The target is a DUF2240 family protein from the Asgard group.

Target sequence: MNGRDILLILVHLFRKRGEEVKIHKAVEYLSFTCRYGTPSNIRKLLSVALEKDMISRMEDSISAKFEYGVQRLSPNQTAILRNQVVITSTNNEMH

Starting nanobody, numbered sequentially rather than by an antibody scheme: EVQLVESGGGLVQAGGSLRLSCVASGIDVSTARLAWYRQPPGNERDWVATIAPRETYYADSVKGRFTVSRDNAKNTLYLQMNSLEPEDTATYYCWDKAYQIWGQGTLVTVSS

Predicted complex (target, then binder):
């Protein structure tokens, strides 16, 4: 999974769930509502995003370190990512 | 000192209106990215609305009923709540992204 795909998923998250999102709510939303992948793979995606300085973490919450309000987010872009989130670069799951 | 102070909460009947205020200190409201959250009794905090210099976003549950705005001269963020429903009962918080701080909250109770 490339950095552009991670960025699109994060844009979707923060535009729909707000500026500060609890980690378990982010995982629930991205895995069960958006169906991007399993909760385990979503937790790994969030760990990769933190490592790449795309998000910041405070306690049990995350927020974006990039501007997401002006990005276009089309249904076609999110539809092609359904069930595509598989993270093999780390076993670290954000909890 | 950086601080956010909410006010304007109270008891209102369903269908009524209420305006909440969030007075900022040490943060310039005209350039800030600020948000309203709410915590219903016994539940986790949920996002309500976000305002930034060029954009405003609302949770689906409040679109068309709530309006976020600011008064730069008073360094104050507002939440205008119309057509209130009992499910809008919550403690309302404002939040600043840059400092990642919360206000103390203001309680809104909507009776049927």
């Amino acid at each position: 999974m490339n950095g552009r795909d991670i960025l699109l998923i994060l844009v979707h998250l923060f535009r729909k769930r707000g500026e500060e999102v609890k980690i378990h709510k982010a995982v629930e939303y991205l895995s069960f509502t958006c169906r991007y992948g399993t909760p385990s793979n979503i937790r790994k995606l969030l760990s990769v995003a933190l490592e790449k300085d795309m998000i910041s973490r405070m306690e049990d919450s995350i927020s974006a370190k990039f501007e997401y309000g002006v990005q276009r987010l089309s249904p076609n872009q999110t539809a092609i990512l359904r069930n595509q989130v598989v993270i093999t670069s780390t076993n670290n799951e954000m909890h | 000192e950086v601080q956010l102070v909410e006010s304007g909460g109270g008891l209102v009947q369903a269908g009524g209106s209420l305006r909440l205020s969030c007075v900022a200190s040490g943060i310039d409201v005209s350039t800030a990215r600020l948000a309203w959250y709410r915590q219903p009794p016994g539940n986790e905090r949920d996002w309500v609305a976000t305002i930034a210099p060029r954009e405003t976003y609302y949770a689906d549950s409040v679109k068309g009923r709530f309006t976020v705005s600011r008064d730069n001269a008073k360094n104050t963020l507002y939440l205008q709540m119309n057509s209130l429903e009992p499910e809008d009962t919550a403690t309302y918080y404002c939040w600043d992204k840059a400092y990642q701080i919360w206000g103390q909250g203001t309680l809104v109770t909507v009776s049927s």

All structures and binding changes described here are computed predictions, not measurements.

Q: The binder's Trp95, in CDR3, rests against target Glu19 and Glu20. Is Trp95 to Tyr predicted to help binding, hinder it, or neither?

A: Hinder it, severely. The variant has no reliable pose to inspect, but the smaller ring may cover these glutamates less well than tryptophan does. The starting design remains the baseline, the best design so far.

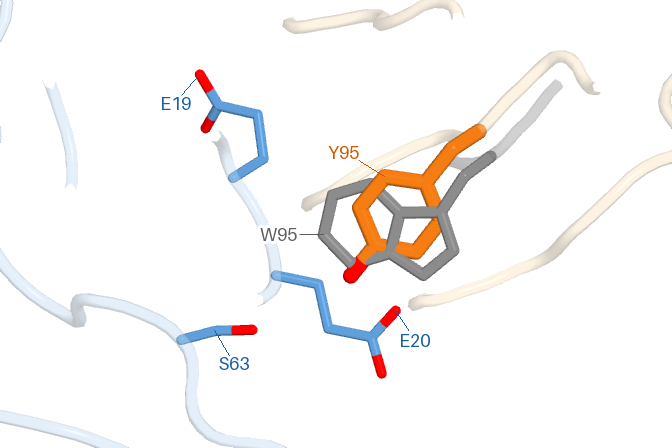
Trp95 to Tyr, with the old side chain gray, the new one orange, and target Glu19, Glu20 and Ser63 blue. Dashes in these pictures mark polar contacts in a single prediction; some don't hold up in repeat predictions, and the text doesn't count them.

Q: In CDR1, Arg33 lies against target Glu19 and forms salt bridges with it and Glu67. Does Arg33 to Val push predicted affinity up or down?

A: Neither direction, it seems. Valine still touches Glu19, and binder Tyr57 gains contact with target Tyr68. The salt bridges appear dispensable here, though the baseline keeps arginine.

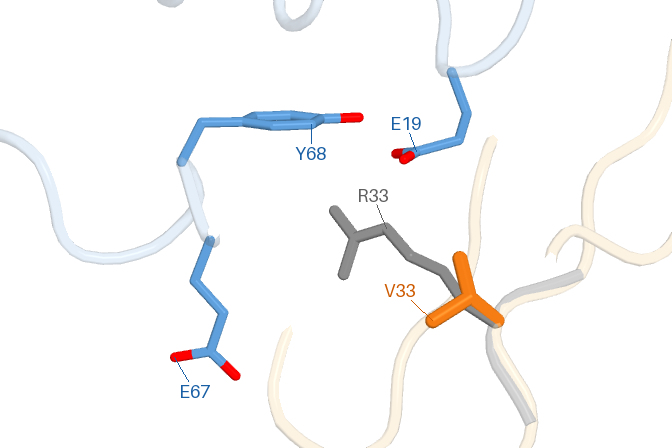
Arg33 to Val, beside target Glu19, Glu67 and Tyr68.

Q: Like Arg33, Thr50 in CDR2 contacts target Glu19. Would Arg33 to Lys with Thr50 to Ile be expected to raise or lower binding?

A: Lower it, most likely by a lot. No dependable pose emerges, and the blame cannot be assigned to either substitution. Both are dropped.

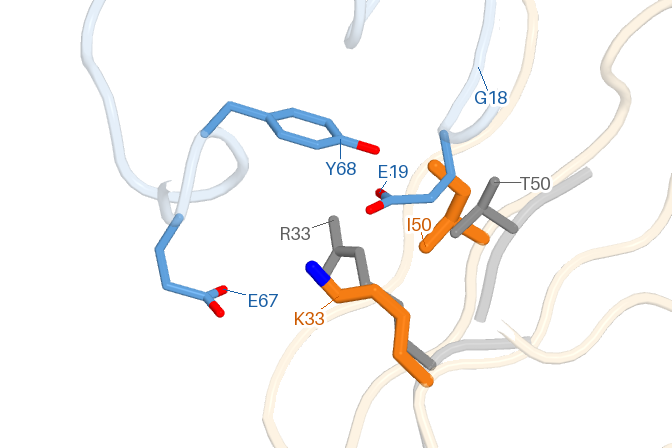
Arg33 to Lys and Thr50 to Ile, near target Gly18, Glu19, Glu67 and Tyr68.

Q: In CDR2, Glu55 touches target Gly69 and sits near the similarly charged Glu67. Binder Tyr57 contacts target Arg15 and Gly69, hydrogen bonding to the latter's backbone. Is Glu55 to Phe with Tyr57 to Leu likely to strengthen binding?

A: Yes, likely. Phe55 settles against target Gly69 and Val70, and Leu57 against Arg15 and Tyr68. Trading charge repulsion for nonpolar contact may explain the gain, though the credit belongs to the pair. Both enter the baseline.

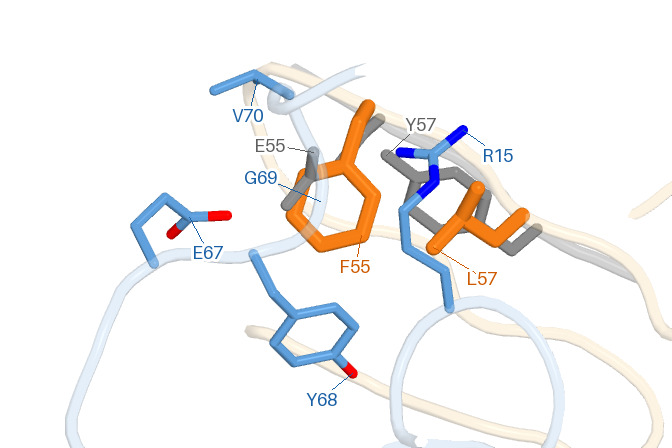
Glu55 to Phe and Tyr57 to Leu, with target Arg15, Glu67, Tyr68, Gly69 and Val70.

Q: Phe55 now covers target Gly69 and Val70. Does Phe55 to Gly undermine the baseline's predicted binding?

A: Yes, it does. Glycine only grazes Val70. Binder Arg33 and Tyr37 pick up contacts elsewhere, but these apparently cannot make up for the missing ring, so Phe55 stays.

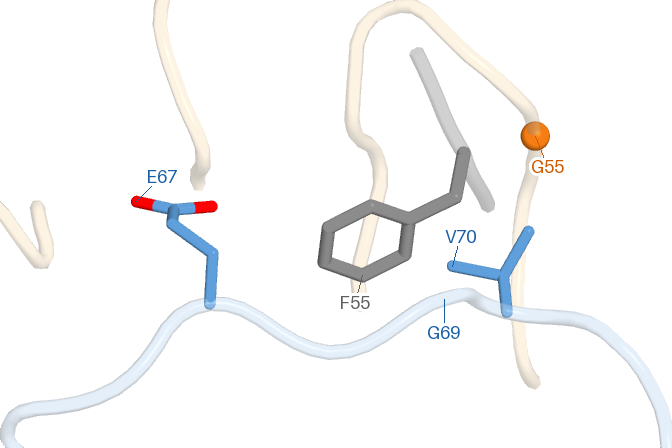
Phe55 to Gly, beside target Glu67, Gly69 and Val70.

Q: At that same spot over target Gly69 and Val70, what is the computed verdict on Phe55 to Ala: a help, a hindrance, or neither?

A: A major hindrance. Alanine reaches only Gly69 and, among other shifts, binder Leu57 leaves target Arg15. Lost packing probably contributes, but the contacts do not clearly explain why alanine fares worse than glycine.

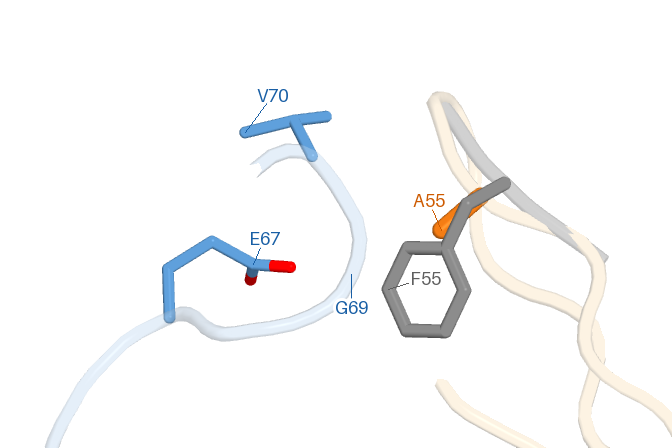
Phe55 to Ala, beside target Glu67, Gly69 and Val70.

Q: Gln100 in CDR3 leans on target Met58. Does Gln100 to Tyr move modelled affinity up or down?

A: Up. Tyrosine keeps the Met58 contact while also lying against target Glu20 and hydrogen bonding to it. A ring tipped with a hydroxyl seems well suited to a methionine next to a carboxylate. Tyr100 joins the baseline.

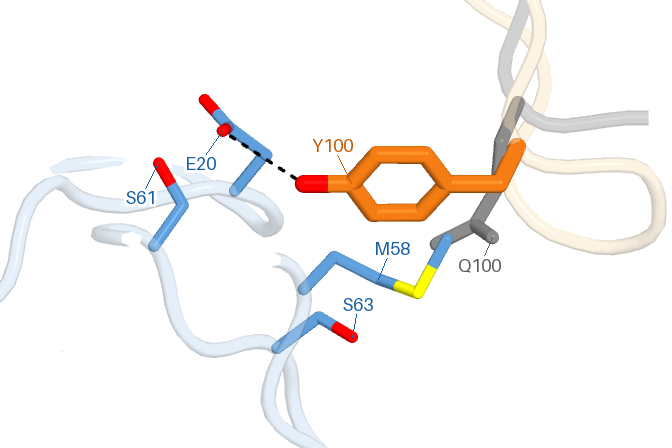
Gln100 to Tyr, with target Glu20, Met58, Ser61 and Ser63.

Q: Relative to this baseline, would Phe55 to Leu, replacing the ring on target Gly69 and Val70, be expected to raise or lower binding?

A: Lower it, most likely. Leucine holds on to Gly69 but loses Val70, suggesting that this patch needs the right size or shape as well as nonpolar character.

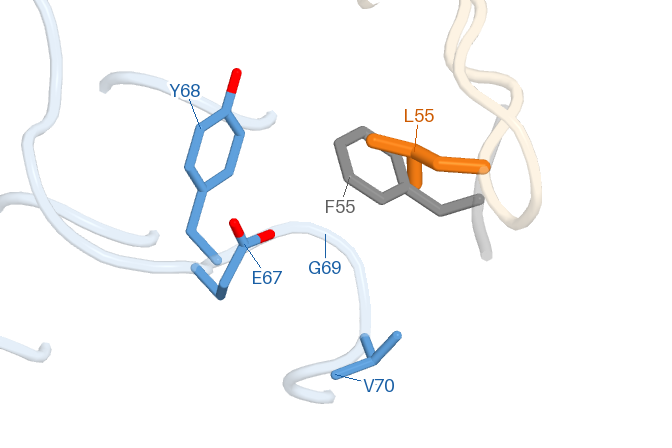
Phe55 to Leu, near target Glu67, Tyr68, Gly69 and Val70.

Q: Lys97 in CDR3 makes a salt bridge with target Glu19 and a hydrogen bond to the Ala64 backbone, while binder Tyr100 engages target Glu20 and Met58. Is Lys97 to Asn with Tyr100 to Asn likely to strengthen binding?

A: No, it probably weakens it. Asn97 hydrogen bonds to Glu19, Asn100 keeps only Met58, and target Glu67 switches its salt bridge from binder Arg33 to Arg54. Losing the hold on Glu20 may be the cost, but this variant alone cannot separate the substitutions. The pair is not kept.

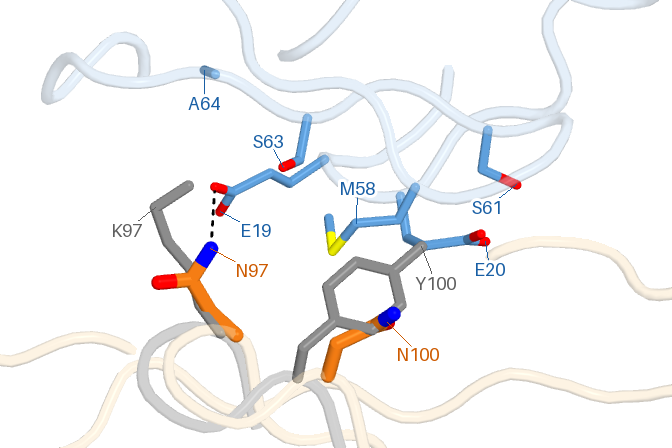
Lys97 to Asn and Tyr100 to Asn, with target Glu19, Glu20, Met58 and Ala64.

Q: Phe55 sits on target Gly69 and Val70, and binder Tyr100 spans target Glu20 and Met58. Does Phe55 to Ile with Tyr100 to Phe undermine what the baseline is predicted to do well?

A: Yes, badly. Both new residues touch the same partners, but the hydrogen bond to Glu20 is gone and, among other shifts, binder Leu57 loses target Arg15. The missing hydroxyl, isoleucine's branched shape, or both could be responsible.

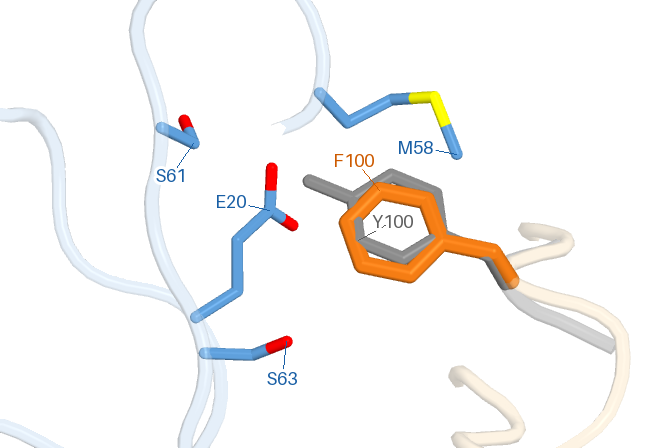
Tyr100 to Phe, beside target Glu20, Met58, Ser61 and Ser63.

Q: Arg54 in CDR2 just brushes target Val70. Should we expect Arg54 to Glu to be a help, a hindrance, or neither?

A: Neither, really. Glutamate brings a negative charge near target Glu67 without an evident penalty, perhaps because the position is peripheral in this pose. The baseline keeps Arg54.

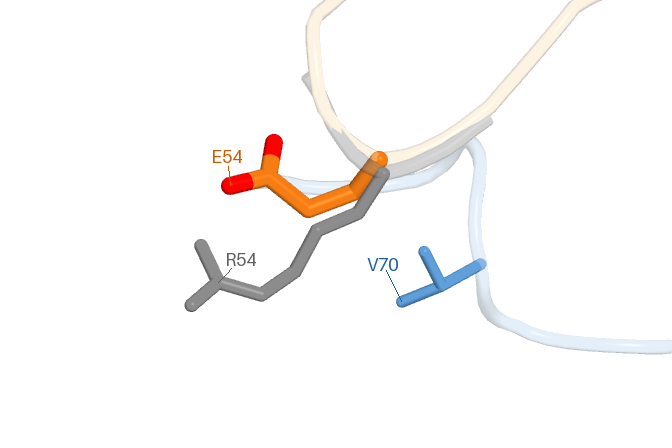
Arg54 to Glu, near target Val70.

Q: Lys97 pairs its charge with target Glu19 and bonds to the Ala64 backbone. Does Lys97 to Asn, by itself, send predicted affinity up or down?

A: Up, and it enters the baseline. Asparagine hydrogen bonds to both partners. Binder Arg33 also exchanges its salt bridge with target Glu67 for hydrogen bonds to the backbones of Ala64 and Phe66. The shorter, neutral side chain may let this region fit more closely. The result also points to Asn100 as the liability in the earlier pair.

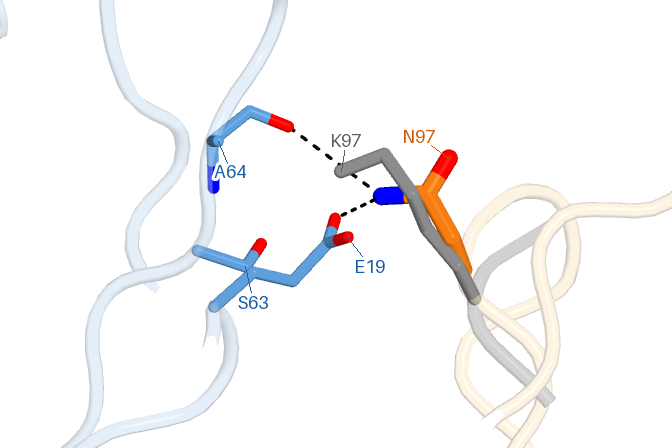
Lys97 to Asn, with target Glu19, Ser63 and Ala64.

Q: Tyr100 still hydrogen bonds to target Glu20 and rests on it and Met58. Would Tyr100 to Phe alone be expected to raise or lower binding?

A: Lower it, most likely sharply. Phenylalanine retains only Met58, and the binder's framework residue Trp102 also parts from Glu20. Since only the hydroxyl is removed, its hydrogen bond probably anchors this part of the interface.

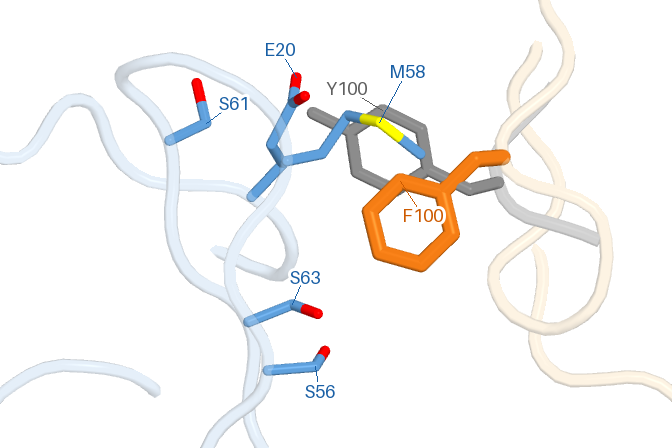
Tyr100 to Phe, with target Glu20, Ser56, Met58, Ser61 and Ser63.

Q: Leu57 lies against target Arg15 and Tyr68. Is Leu57 to Gln likely to strengthen binding?

A: No, it probably weakens it greatly. Glutamine keeps Arg15 but loses Tyr68, and other contacts lapse, including the salt bridge from binder Glu44 to target Lys25. A polar amide is plausibly a poorer partner than leucine for Tyr68.

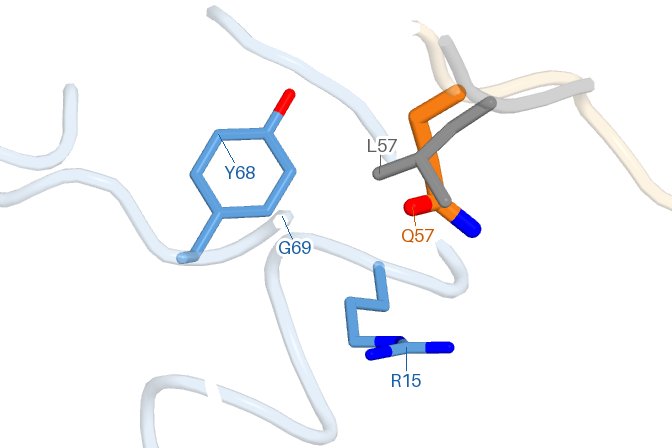
Leu57 to Gln, beside target Arg15, Tyr68 and Gly69.

Q: In the current baseline, Phe55 stretches along target Glu67, Tyr68 and Gly69, while binder Tyr100 holds target Glu20 and Met58. Does Phe55 to Leu with Tyr100 to His undermine modelled binding?

A: Yes, heavily. Leucine touches only Gly69 and histidine only Met58, while binder Arg33 gives up its backbone hydrogen bonds and returns to Glu67. Both smaller side chains seem to fall short, though their shares of the loss are unknown.

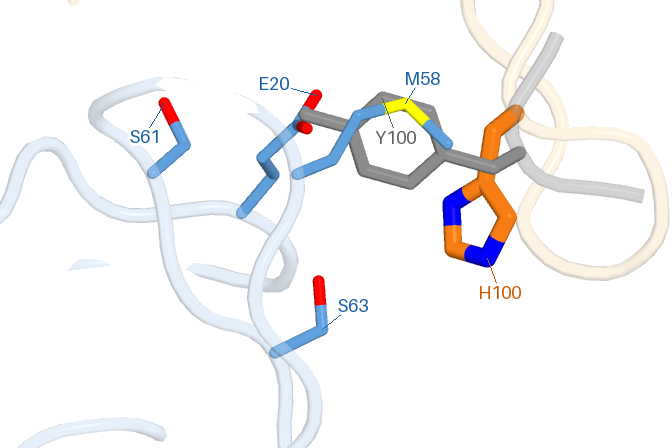
Tyr100 to His, near target Glu20, Met58, Ser61 and Ser63.

Q: Leu57 meets target Arg15 and Tyr68, and binder Tyr100 meets target Glu20 and Met58. Is restoring the starting residues, Leu57 to Tyr and Tyr100 to Gln, a predicted help, a hindrance, or neither?

A: A large hindrance. Tyr57 hydrogen bonds to target Arg15 and the Gly69 backbone but leaves Tyr68. Gln100 bonds to target Ser63 in place of Glu20 and Met58. The new hydrogen bonds apparently do not repay the lost contacts, though neither reversal is isolated here.

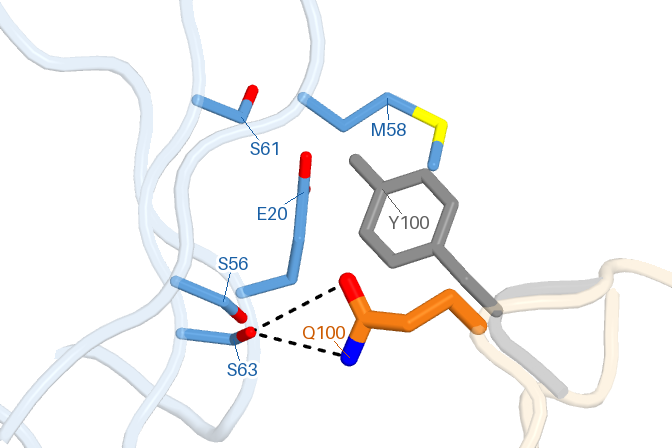
Tyr100 to Gln, with target Glu20, Met58 and Ser63.

Q: Arg54 now rests against target Val70. Does Arg54 to Asn push computed affinity up or down?

A: Far down. Asparagine still touches Val70, and binder Arg33 regains its salt bridge with target Glu67. These contacts do not explain the drop, especially as glutamate is tolerated here in an earlier baseline.

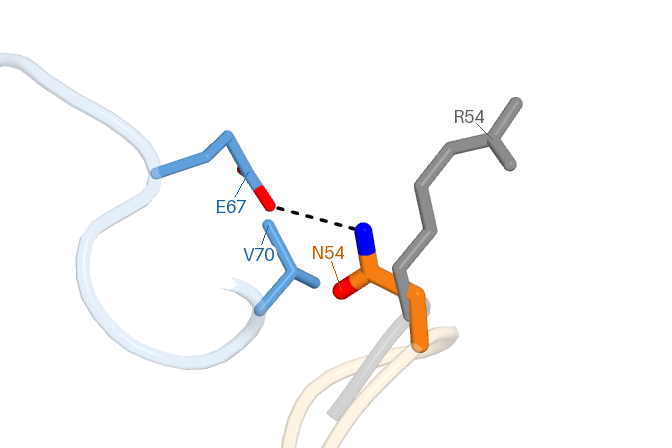
Arg54 to Asn, beside target Glu67 and Val70.

Q: With Phe55 lying along target Glu67, Tyr68 and Gly69, would Phe55 to His be expected to raise or lower binding?

A: Lower it, most likely steeply. The variant cannot be placed on the target with confidence. Histidine is smaller and more polar, so an aromatic ring alone may not be enough.

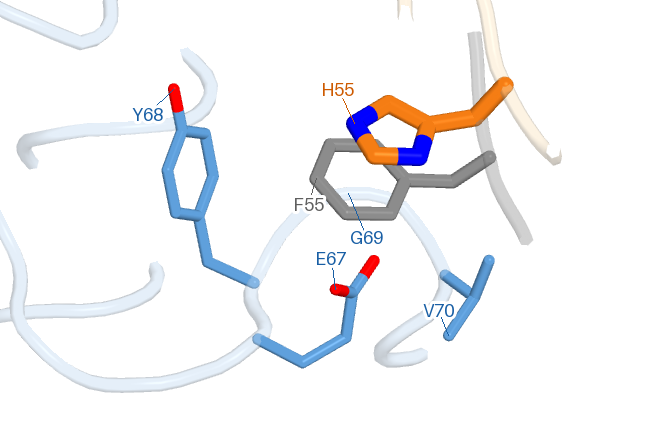
Phe55 to His, with target Glu67, Tyr68, Gly69 and Val70.

Q: Phe55's contacts on the target include the acidic Glu67 as well as Tyr68 and Gly69. Is Phe55 to Lys likely to strengthen binding?

A: No, it probably weakens it drastically, and there is no trustworthy pose. A flexible, charged chain seems unable to replace the flat nonpolar ring, even with an opposite charge nearby.

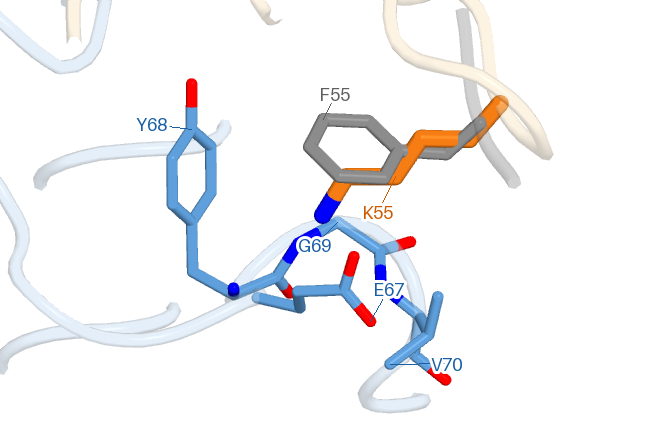
Phe55 to Lys, laid onto the baseline's pose, with target Glu67, Tyr68, Gly69 and Val70.

The best design overall carries Glu55 to Phe, Tyr57 to Leu, Lys97 to Asn and Gln100 to Tyr, and is predicted to bind far better than the starting nanobody.

Its sequence is: EVQLVESGGGLVQAGGSLRLSCVASGIDVSTARLAWYRQPPGNERDWVATIAPRFTLYADSVKGRFTVSRDNAKNTLYLQMNSLEPEDTATYYCWDNAYYIWGQGTLVTVSS

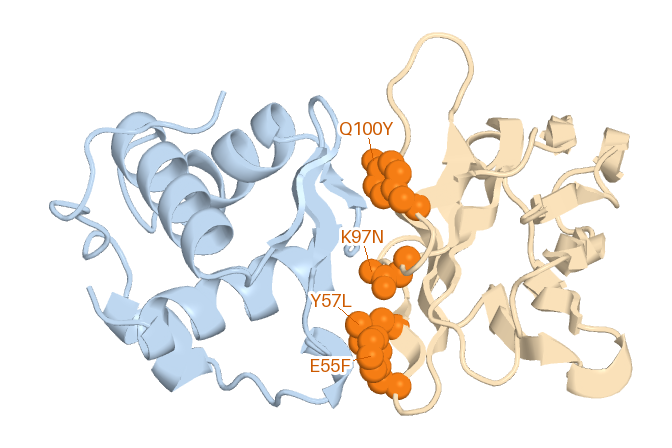
The final complex, with the target pale blue, the binder pale orange, and side chains that differ from the start as orange spheres.

For this target, the predictions favor a binder that surrounds Glu19 and Glu20 with aromatic rings and hydrogen bond donors. In CDR3, that means a broad tryptophan at 95, a neutral asparagine rather than lysine at 97, and a tyrosine at 100 that bonds to target Glu20 while resting on Met58. In CDR2, they favor phenylalanine at 55, along target Glu67 to Gly69, together with leucine at 57, against target Arg15 and Tyr68. The binder's framework residues Tyr37, Glu44, Trp47, Asp60 and Trp102 also make contacts, though no variant tests them.

The predictions argue against small, aliphatic or polar replacements at 55, glutamine at 57, tyrosine at 95 and loss of the hydroxyl at 100. Arg54 is safest left alone, since its replacements give mixed results. Although the site is rich in glutamates, salt bridges to them appear to matter less than close packing and well-placed hydrogen bonds.